# Designing a minibinder against structural protein P5

Our target was structural protein P5 from Alistipes indistinctus: MSNARGIRNNNPGNIRKDGSVWRGEVAGPDKSFKTFETMAWGIRAIYHLLNNYRLLYGCDTIEKMIRRWAPPEDGNDTESYISTVANLSGVPRTSRLTTTDRSVMEPIVRAMLRVETGMDVSAADYNQAWERFLKHKK

We started from this 84-residue minibinder: MAGLTDPERLRAAHEEFIRAYNSGQSIDAEDLRRLAGDDPDLAVLADRLLDVMDRNDEDAFARVRSAVQALESGRGLPAFRARV

Structure prediction before any mutation:
């Protein structure tokens, strides 16, 4: 088992606690980051946020999404993150995205999960996450 | 002319809304408008966000994006907290 924080918490997006409780979120020992009951819920949270980015803020490309997800103002190497996600996903960084299109969004989220945790997770986790995302898009 | 608001006030009001939205909690229209204060641009954004909670369709989302664009072009968006 990896010691990566996002893997231990079933929270591959490393989403911080903010006083709210999200779908699939459970109490956990990490004081700063959310814990999800399963990896599928944690991956669903990433799909949910990227969908919000497109719908609420017009962030409809990898580069726009990652600039909001990991902004340079927070000390991230955002350009490297964008380049890695585009390279690993095979989706050009300026291509317009439809966040309900699994064929482009799953490769993108797989790349983000690898950047965040250094690992890959099962196809079953991604299947369940996508089903939950469609059911609970809001 | 409508007054400008502190970028940190804009960020705080937006984060309060997005926390409710992400958790599926409702937020009272009066509470959201109170967070917007006297800022007419934030009041428009607040109304559009409330409409999204009720309708959850592309027209409602497009109106939110339009309100966000108006803030961005008029005064630049504040640095929103990541992953919310």
């Amino acid at each position: 088992m990896s010691n990566a924080r996002g893997i231990r918490n079933n929270n591959p997006g490393n989403i911080r606690k903010d006083g709210s409780v999200w779908r699939g979120e459970v109490a956990g020992p990490d004081k700063s980051f959310k814990t999800f009951e399963t990896m599928a819920w944690g991956i669903r949270a990433i799909y949910h946020l990227l969908n919000n980015y497109r719908l609420l803020y017009g962030c409809d490309t990898i580069e726009k999404m990652i600039r909001r997800w990991a902004p340079p103002e927070d000390g991230n190497d955002t350009e490297s993150y964008i380049s890695t996600v585009a390279n690993l996903s095979g989706v050009p960084r300026t291509s317009r995205l439809t966040t309900t299109d699994r064929s482009v969004m799953e490769p993108i989220v797989r790349a983000m999960l690898r950047v965040e945790t250094g690992m890959d997770v099962s196809a079953a986790d991604y299947n369940q996450a996508w089903e939950r995302f469609l059911k609970h898009k809001k | 002319m409508a007054g400008l608001t502190d970028p940190e006030r804009l960020r705080a009001a937006h984060e309060e809304f997005i926390r409710a939205y992400n958790s599926g909690q409702s937020i009272d229209a009066e509470d959201l408008r109170r967070l917007a204060g006297d800022d007419p641009d934030l009041a428009v954004l607040a109304d559009r966000l409330l409409d999204v909670m009720d309708r959850n369709d592309e027209d409602a989302f497009a109106r939110v994006r339009s309100a966000v664009q108006a803030l961005e072009s008029g005064r630049g968006l504040p640095a929103f907290r990541a992953r919310v």

Every structure and every change in binding came from a model's prediction, and none was measured.

## 1. Asn22Arg

The predicted effect of Asn22Arg was a large drop in target engagement. In the binder's first helix, Asn22 had rested against target Trp22 and hydrogen-bonded to target His48 and Asn52. With arginine, the model could not place the binder reliably, perhaps because a long, charged chain fitted poorly where a small amide had sat.

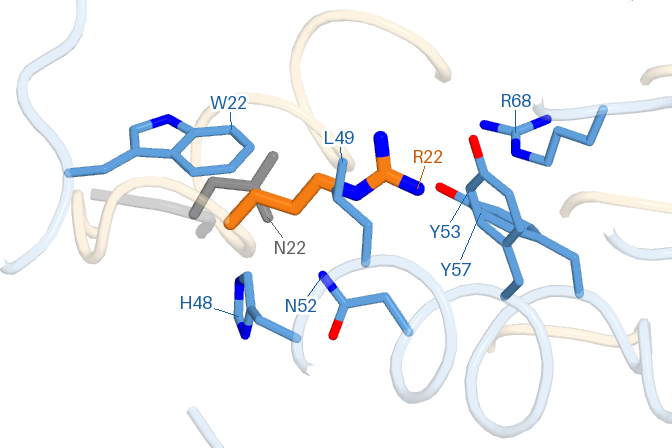
Asn22Arg overlaid on the starting pose near target Trp22, His48 and Asn52, with the old side chain gray, the new orange and the target's residues blue. In every panel, a dashed line is a polar contact in that particular model; only those that persist from model to model count as bonds in the text.

## 2. Gly24Asp, Leu49Tyr, Ala82Pro

For Gly24Asp, Leu49Tyr and Ala82Pro, the computed verdict was improved binding, and this mutant became the incumbent, the design to beat. In the binder's loops, Asp24 made a salt bridge to target Arg23 where glycine had been idle, while Pro82 traded alanine's contact with target Pro71 for packing against target Tyr57 and a backbone hydrogen bond to target Arg68. Binder Tyr49, in helix 3, made no lasting contact. No single swap could claim the gain.

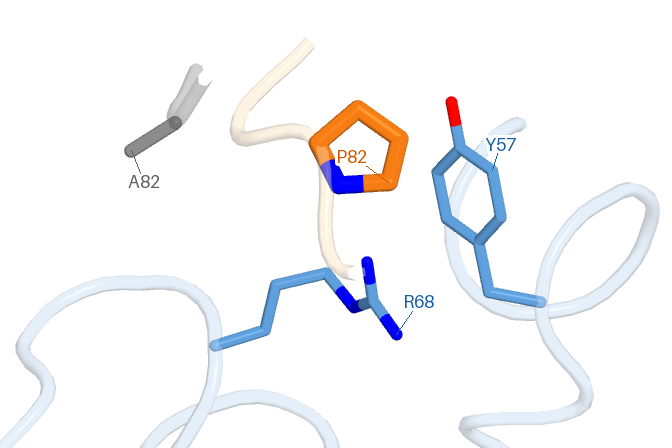
Ala82Pro near target Tyr57 and Arg68, with the old binder overlaid on the new pose.

## 3. Phe17Glu, Asn22Thr, Arg65Phe

After Phe17Glu, Asn22Thr and Arg65Phe, predicted affinity stood far below the incumbent's. Binder Phe17 in helix 1 and Arg65 in helix 4 had both touched target Leu56, and the mutant had no dependable pose. Putting a charge beside leucine may have hurt, as might removing the binder's Asn22 amide.

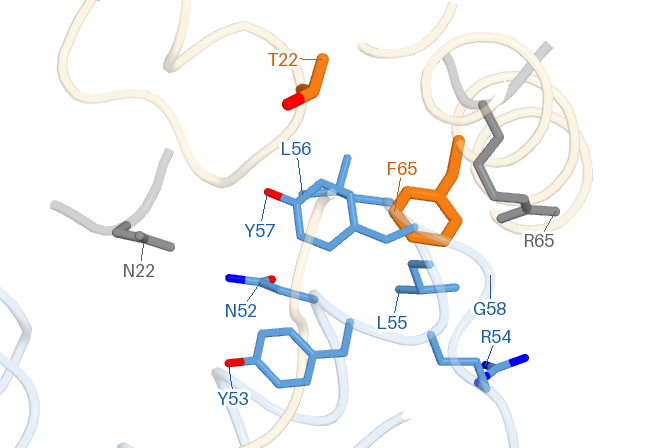
Arg65Phe and Asn22Thr overlaid on the earlier pose near target Asn52, Leu55, Leu56 and Tyr57.

## 4. Asn22Lys

With Asn22Lys, the binder was predicted to rank below the incumbent. It docked differently, exchanging asparagine's contacts for a backbone hydrogen bond to target Asn52, packing against target Leu56 and a hydrogen bond to target Tyr57. Again, a long cation seemed a poor substitute.

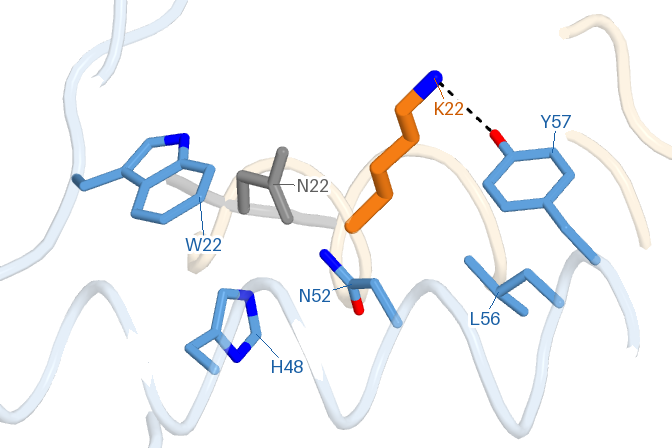
Asn22Lys with target Trp22, His48, Asn52, Leu56 and Tyr57.

## 5. Asp24Ser, Arg81Phe, Arg83His

Per the model, Asp24Ser, Arg81Phe and Arg83His probably lowered affinity sharply. No convincing complex emerged. Among these binder loop residues, Arg81 had only grazed the target, but Asp24 and Arg83 had paired with target Arg23 and Asp74, so the loss of salt bridges was a plausible cause.

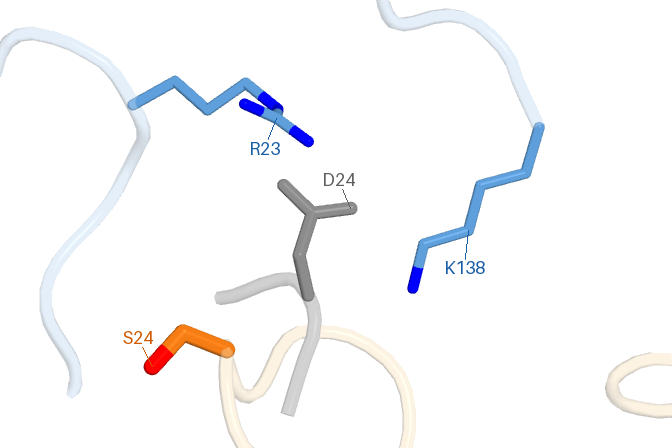
Asp24Ser overlaid on the earlier pose near target Arg23 and Lys138.

## 6. Tyr21Val

The effect of Tyr21Val was better predicted engagement, giving us a new incumbent. In helix 1, the tyrosine had merely brushed target His48 and Asn52, whereas valine's backbone hydrogen-bonded to that histidine. The pose shifted: binder Ser23 reached target Trp22 and Arg23, while binder His14 and Phe17 let go of target Tyr57 and Leu56. The smaller side chain may have let the helix end settle closer.

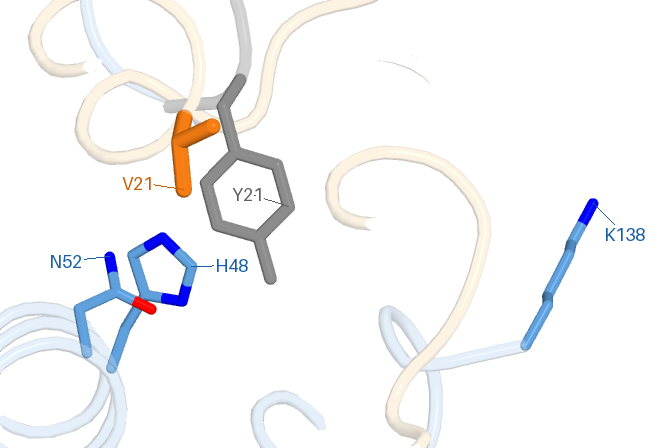
Tyr21Val with target His48, Asn52 and Lys138.

## 7. Arg19His, Phe61Gly, Val64Tyr

The call on Arg19His, Phe61Gly and Val64Tyr was stronger predicted binding, and all three were carried forward. In helix 4, Gly61 gave up most of phenylalanine's contact with target Leu55 and Leu56, while Tyr64 lay against Leu56, which valine had hardly reached. Binder His19 made no stable contact. As the pose moved, binder Asn22 left target Trp22 and His48 for Tyr57, and binder Asp24 met that tryptophan. Relocating the aromatic ring may have helped, though no mutant isolated it.

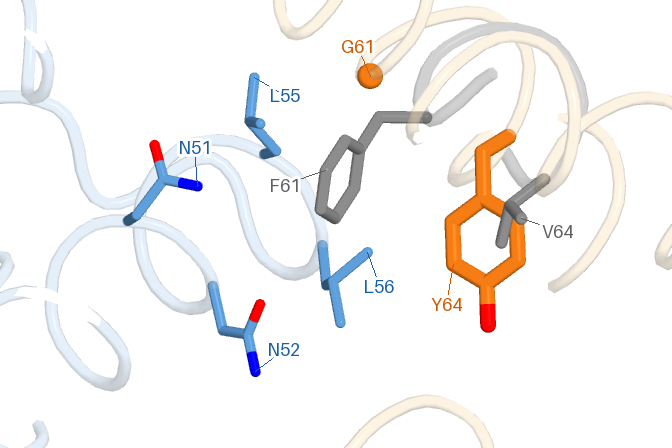
Phe61Gly and Val64Tyr with target Asn51, Asn52, Leu55 and Leu56.

## 8. Asn22Arg, Ser23Ala, Val84Asp

Asn22Arg, Ser23Ala and Val84Asp left modelled affinity greatly diminished. Binder Arg22 lost asparagine's hydrogen bond to target Tyr57, and the neighbouring position 23 stayed marginal. The binder's terminal Val84 had nestled against target Asp18, Trp22 and Leu49, while aspartate held none of them.

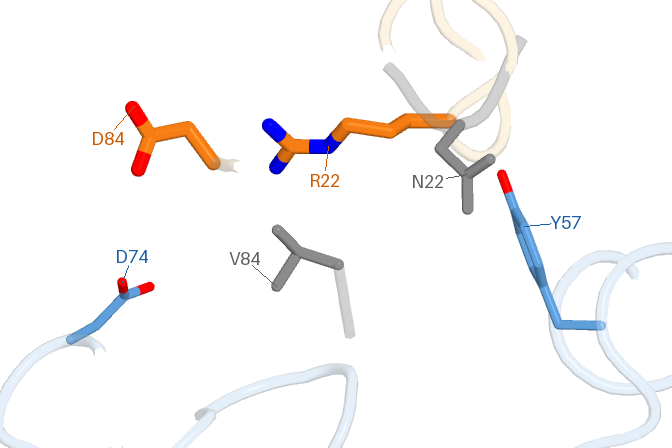
Val84Asp and Asn22Arg near target Tyr57 and Asp74, with the old binder overlaid on the new pose.

## 9. Val84Asp

With Val84Asp alone, the mutant ranked below the incumbent in predicted binding. A hydrogen bond to target Tyr53 replaced valine's packing. A carboxylate presumably made a poor match for a greasy patch already bordered by an acid.

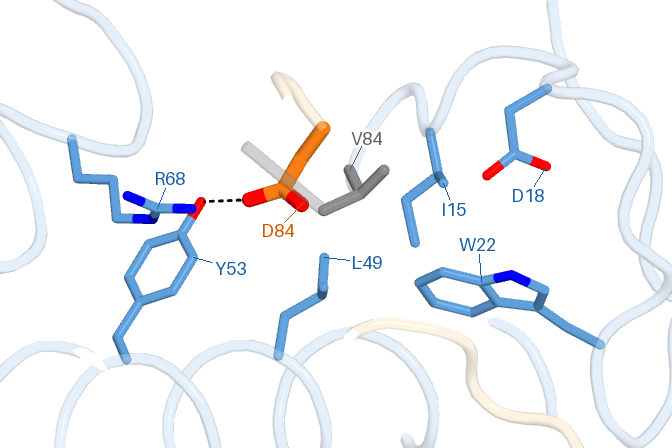
Val84Asp with target Asp18, Trp22, Leu49 and Tyr53.

## 10. Pro82Ile

According to the model, Pro82Ile probably cut affinity heavily. The loop lost its backbone hydrogen bond to target Arg68, and binder Val84 slipped off target Asp18. Proline's rigid ring may have been holding the tail in shape.

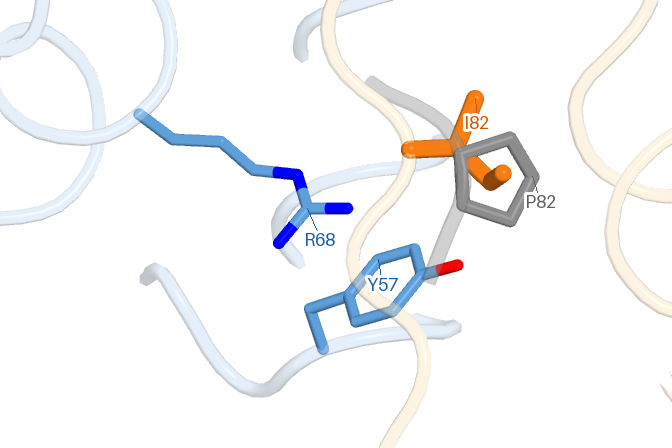
Pro82Ile with target Tyr57 and Arg68.

## 11. Ala13Ile

The computed effect of Ala13Ile was much weaker engagement. Neither residue at this helix 1 position kept contact with the target. Elsewhere, the binder gained contacts with target Lys137 and Lys138, and its Val84 left target Asp18. The contacts did not readily explain so large a fall.

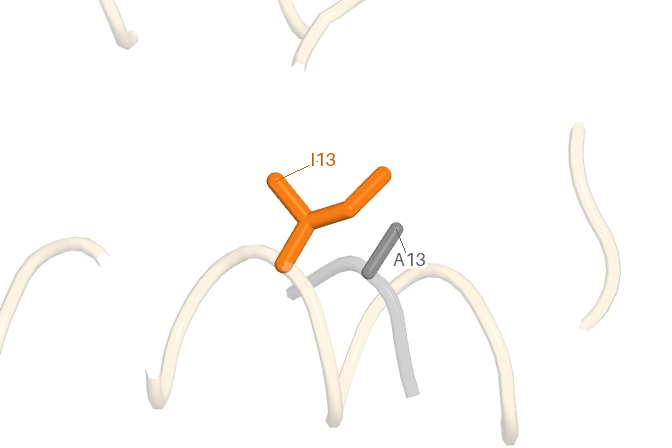
Ala13Ile, with the old binder overlaid on the new pose and no target residue near enough to draw.

## 12. Met53Trp, Asp57Ile, Arg65Tyr

For Met53Trp, Asp57Ile and Arg65Tyr, the prediction was far weaker binding, with no trustworthy pose. Binder Met53 and Asp57 had been peripheral, but Arg65 had hydrogen-bonded to the backbone of target Arg54 and Leu55 and lain along target Leu56 to Gly58. Tyrosine probably could not reproduce that, although the other swaps might have contributed.

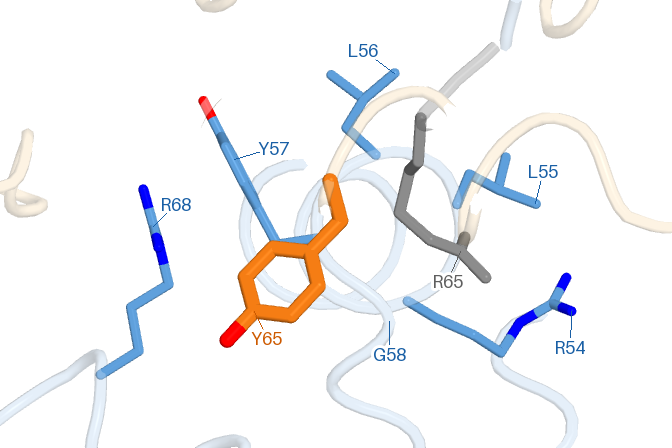
Arg65Tyr with target Arg54 through Gly58 and Arg68.

## 13. Asp24Gly, Gln25Glu, Asp41Ala

After Asp24Gly, Gln25Glu and Asp41Ala, expected affinity was far lower. Binder Asp24 had formed salt bridges with target Arg23 and Arg44, whereas glycine only skimmed target Trp22. Binder Glu25 took over some contacts, including the Arg44 bridge, and position 41 in helix 3 stayed out of contact. An acid next door apparently did not compensate.

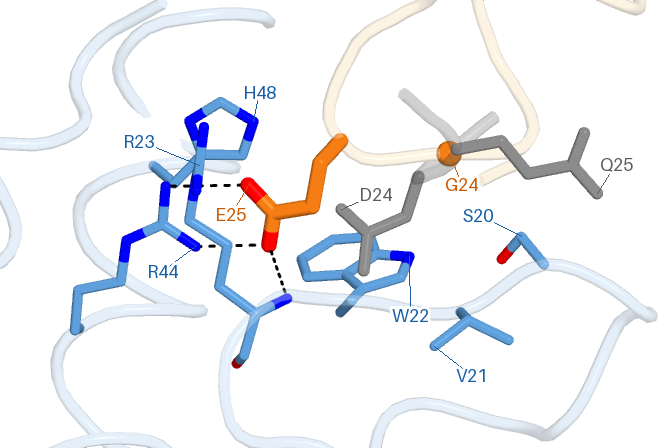
Asp24Gly and Gln25Glu near target Trp22, Arg23 and Arg44, with the old binder overlaid on the new pose.

## 14. Gln25Trp, Asn56Lys, Arg81Tyr

With Gln25Trp, Asn56Lys and Arg81Tyr, predicted binding ranked far beneath the incumbent's. In the binder's loops, Trp25 gained contacts with target Val21 and Arg23, but Lys56 lost the hydrogen bond to target Asn51, and Tyr81 lost the packing against target Tyr57. Binder Val84 also left target Asp18. The losses seemingly outweighed the gains.

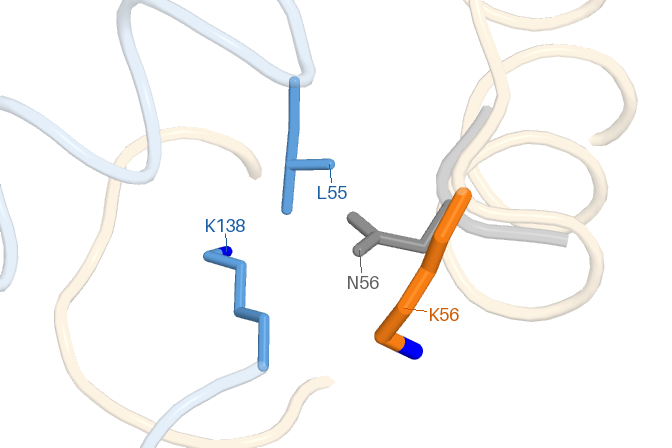
Asn56Lys near target Leu55 and Lys138, with the old binder overlaid on the new pose.

## 15. Asp24Gly, Gln25Glu, Val84Phe

The model suggested that Asp24Gly, Gln25Glu and Val84Phe lowered affinity steeply. Binder Glu25 now bridged both target Arg23 and Arg44, yet the pose shifted and the tail lost contacts at positions 81, 82 and 84. Phenylalanine may have been too bulky for valine's niche, but it was not tested alone.

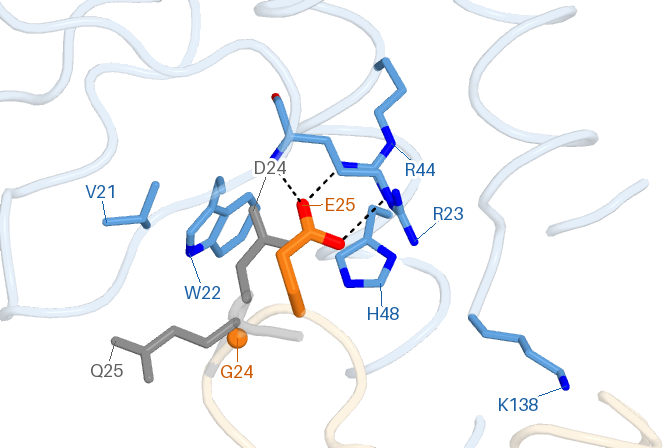
Asp24Gly and Gln25Glu near target Arg23, Arg44 and His48, with the old binder overlaid on the new pose.

## 16. Pro82Arg

The effect of Pro82Arg was a large reduction in predicted engagement. Arginine kept the backbone hydrogen bond to target Arg68 and added a salt bridge to target Asp18. However, binder Val84 lost that aspartate, and binder Arg81 lost target Tyr57, suggesting again that proline positioned its neighbours.

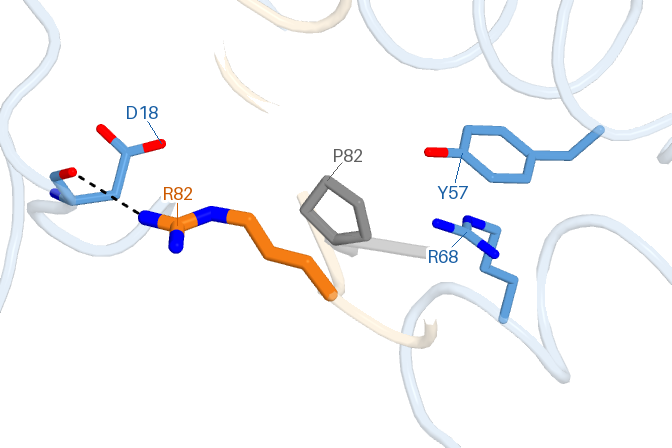
Pro82Arg with target Asp18, Tyr57 and Arg68.

## 17. Asp24Gln, Glu58Arg, Arg83Phe

The call on Asp24Gln, Glu58Arg and Arg83Phe was much weaker predicted binding, without a settled pose. Replacing Glu58 in the binder's helix 4 could have relieved repulsion from target Asp60, but the other swaps removed the charges paired with target Arg23, Arg44 and Asp74, which probably mattered more.

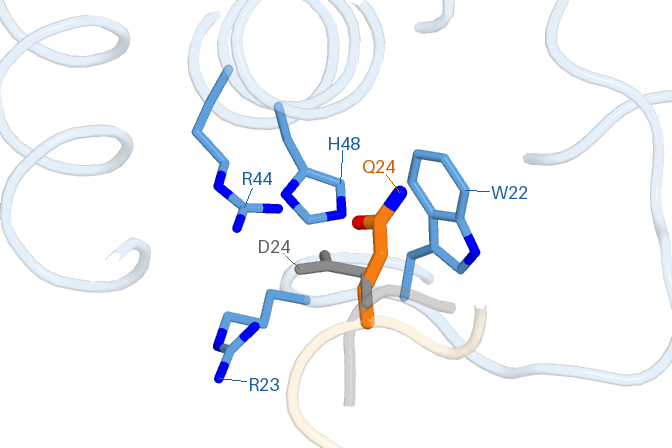
Asp24Gln overlaid on the earlier pose near target Trp22, Arg23, Arg44 and His48.

## What the target wanted

The best design was mutant 7, predicted to bind far better than the start through a confidently modelled interface. It carried Arg19His, Tyr21Val, Gly24Asp, Leu49Tyr, Phe61Gly, Val64Tyr and Ala82Pro.

Its sequence was: MAGLTDPERLRAAHEEFIHAVNSDQSIDAEDLRRLAGDDPDLAVLADRYLDVMDRNDEDAGARYRSAVQALESGRGLPAFRPRV

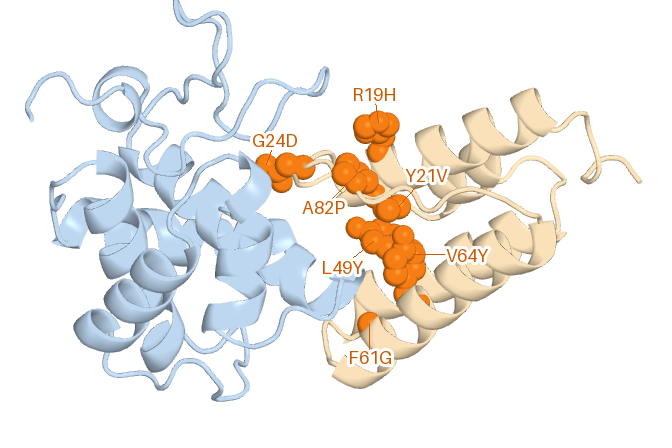
The final complex, with the target pale blue, the binder pale orange and side chains that differ from the start as orange spheres.

So what did the predictions favor? Just past helix 1, they favored an acid at binder position 24, facing target Arg23 and Arg44, with a small amide at 22 hydrogen-bonding to target Tyr57. Over target Leu55 and Leu56, they favored nonpolar surface from binder Tyr49, Val52 and Tyr64, flanked by hydrogen bonds from binder Asn56 and Arg65. In the binder's tail, they favored Arg81 against target Tyr57, a rigid Pro82, a positive Arg83 for target Asp74 and a compact, hydrophobic Val84.

Single swaps argued against long cations at binder position 22, isoleucine at 13, isoleucine or arginine at 82, and an acid at 84. Combined swaps argued, less directly, against giving up the binder's Asp24, Arg65 or Arg83.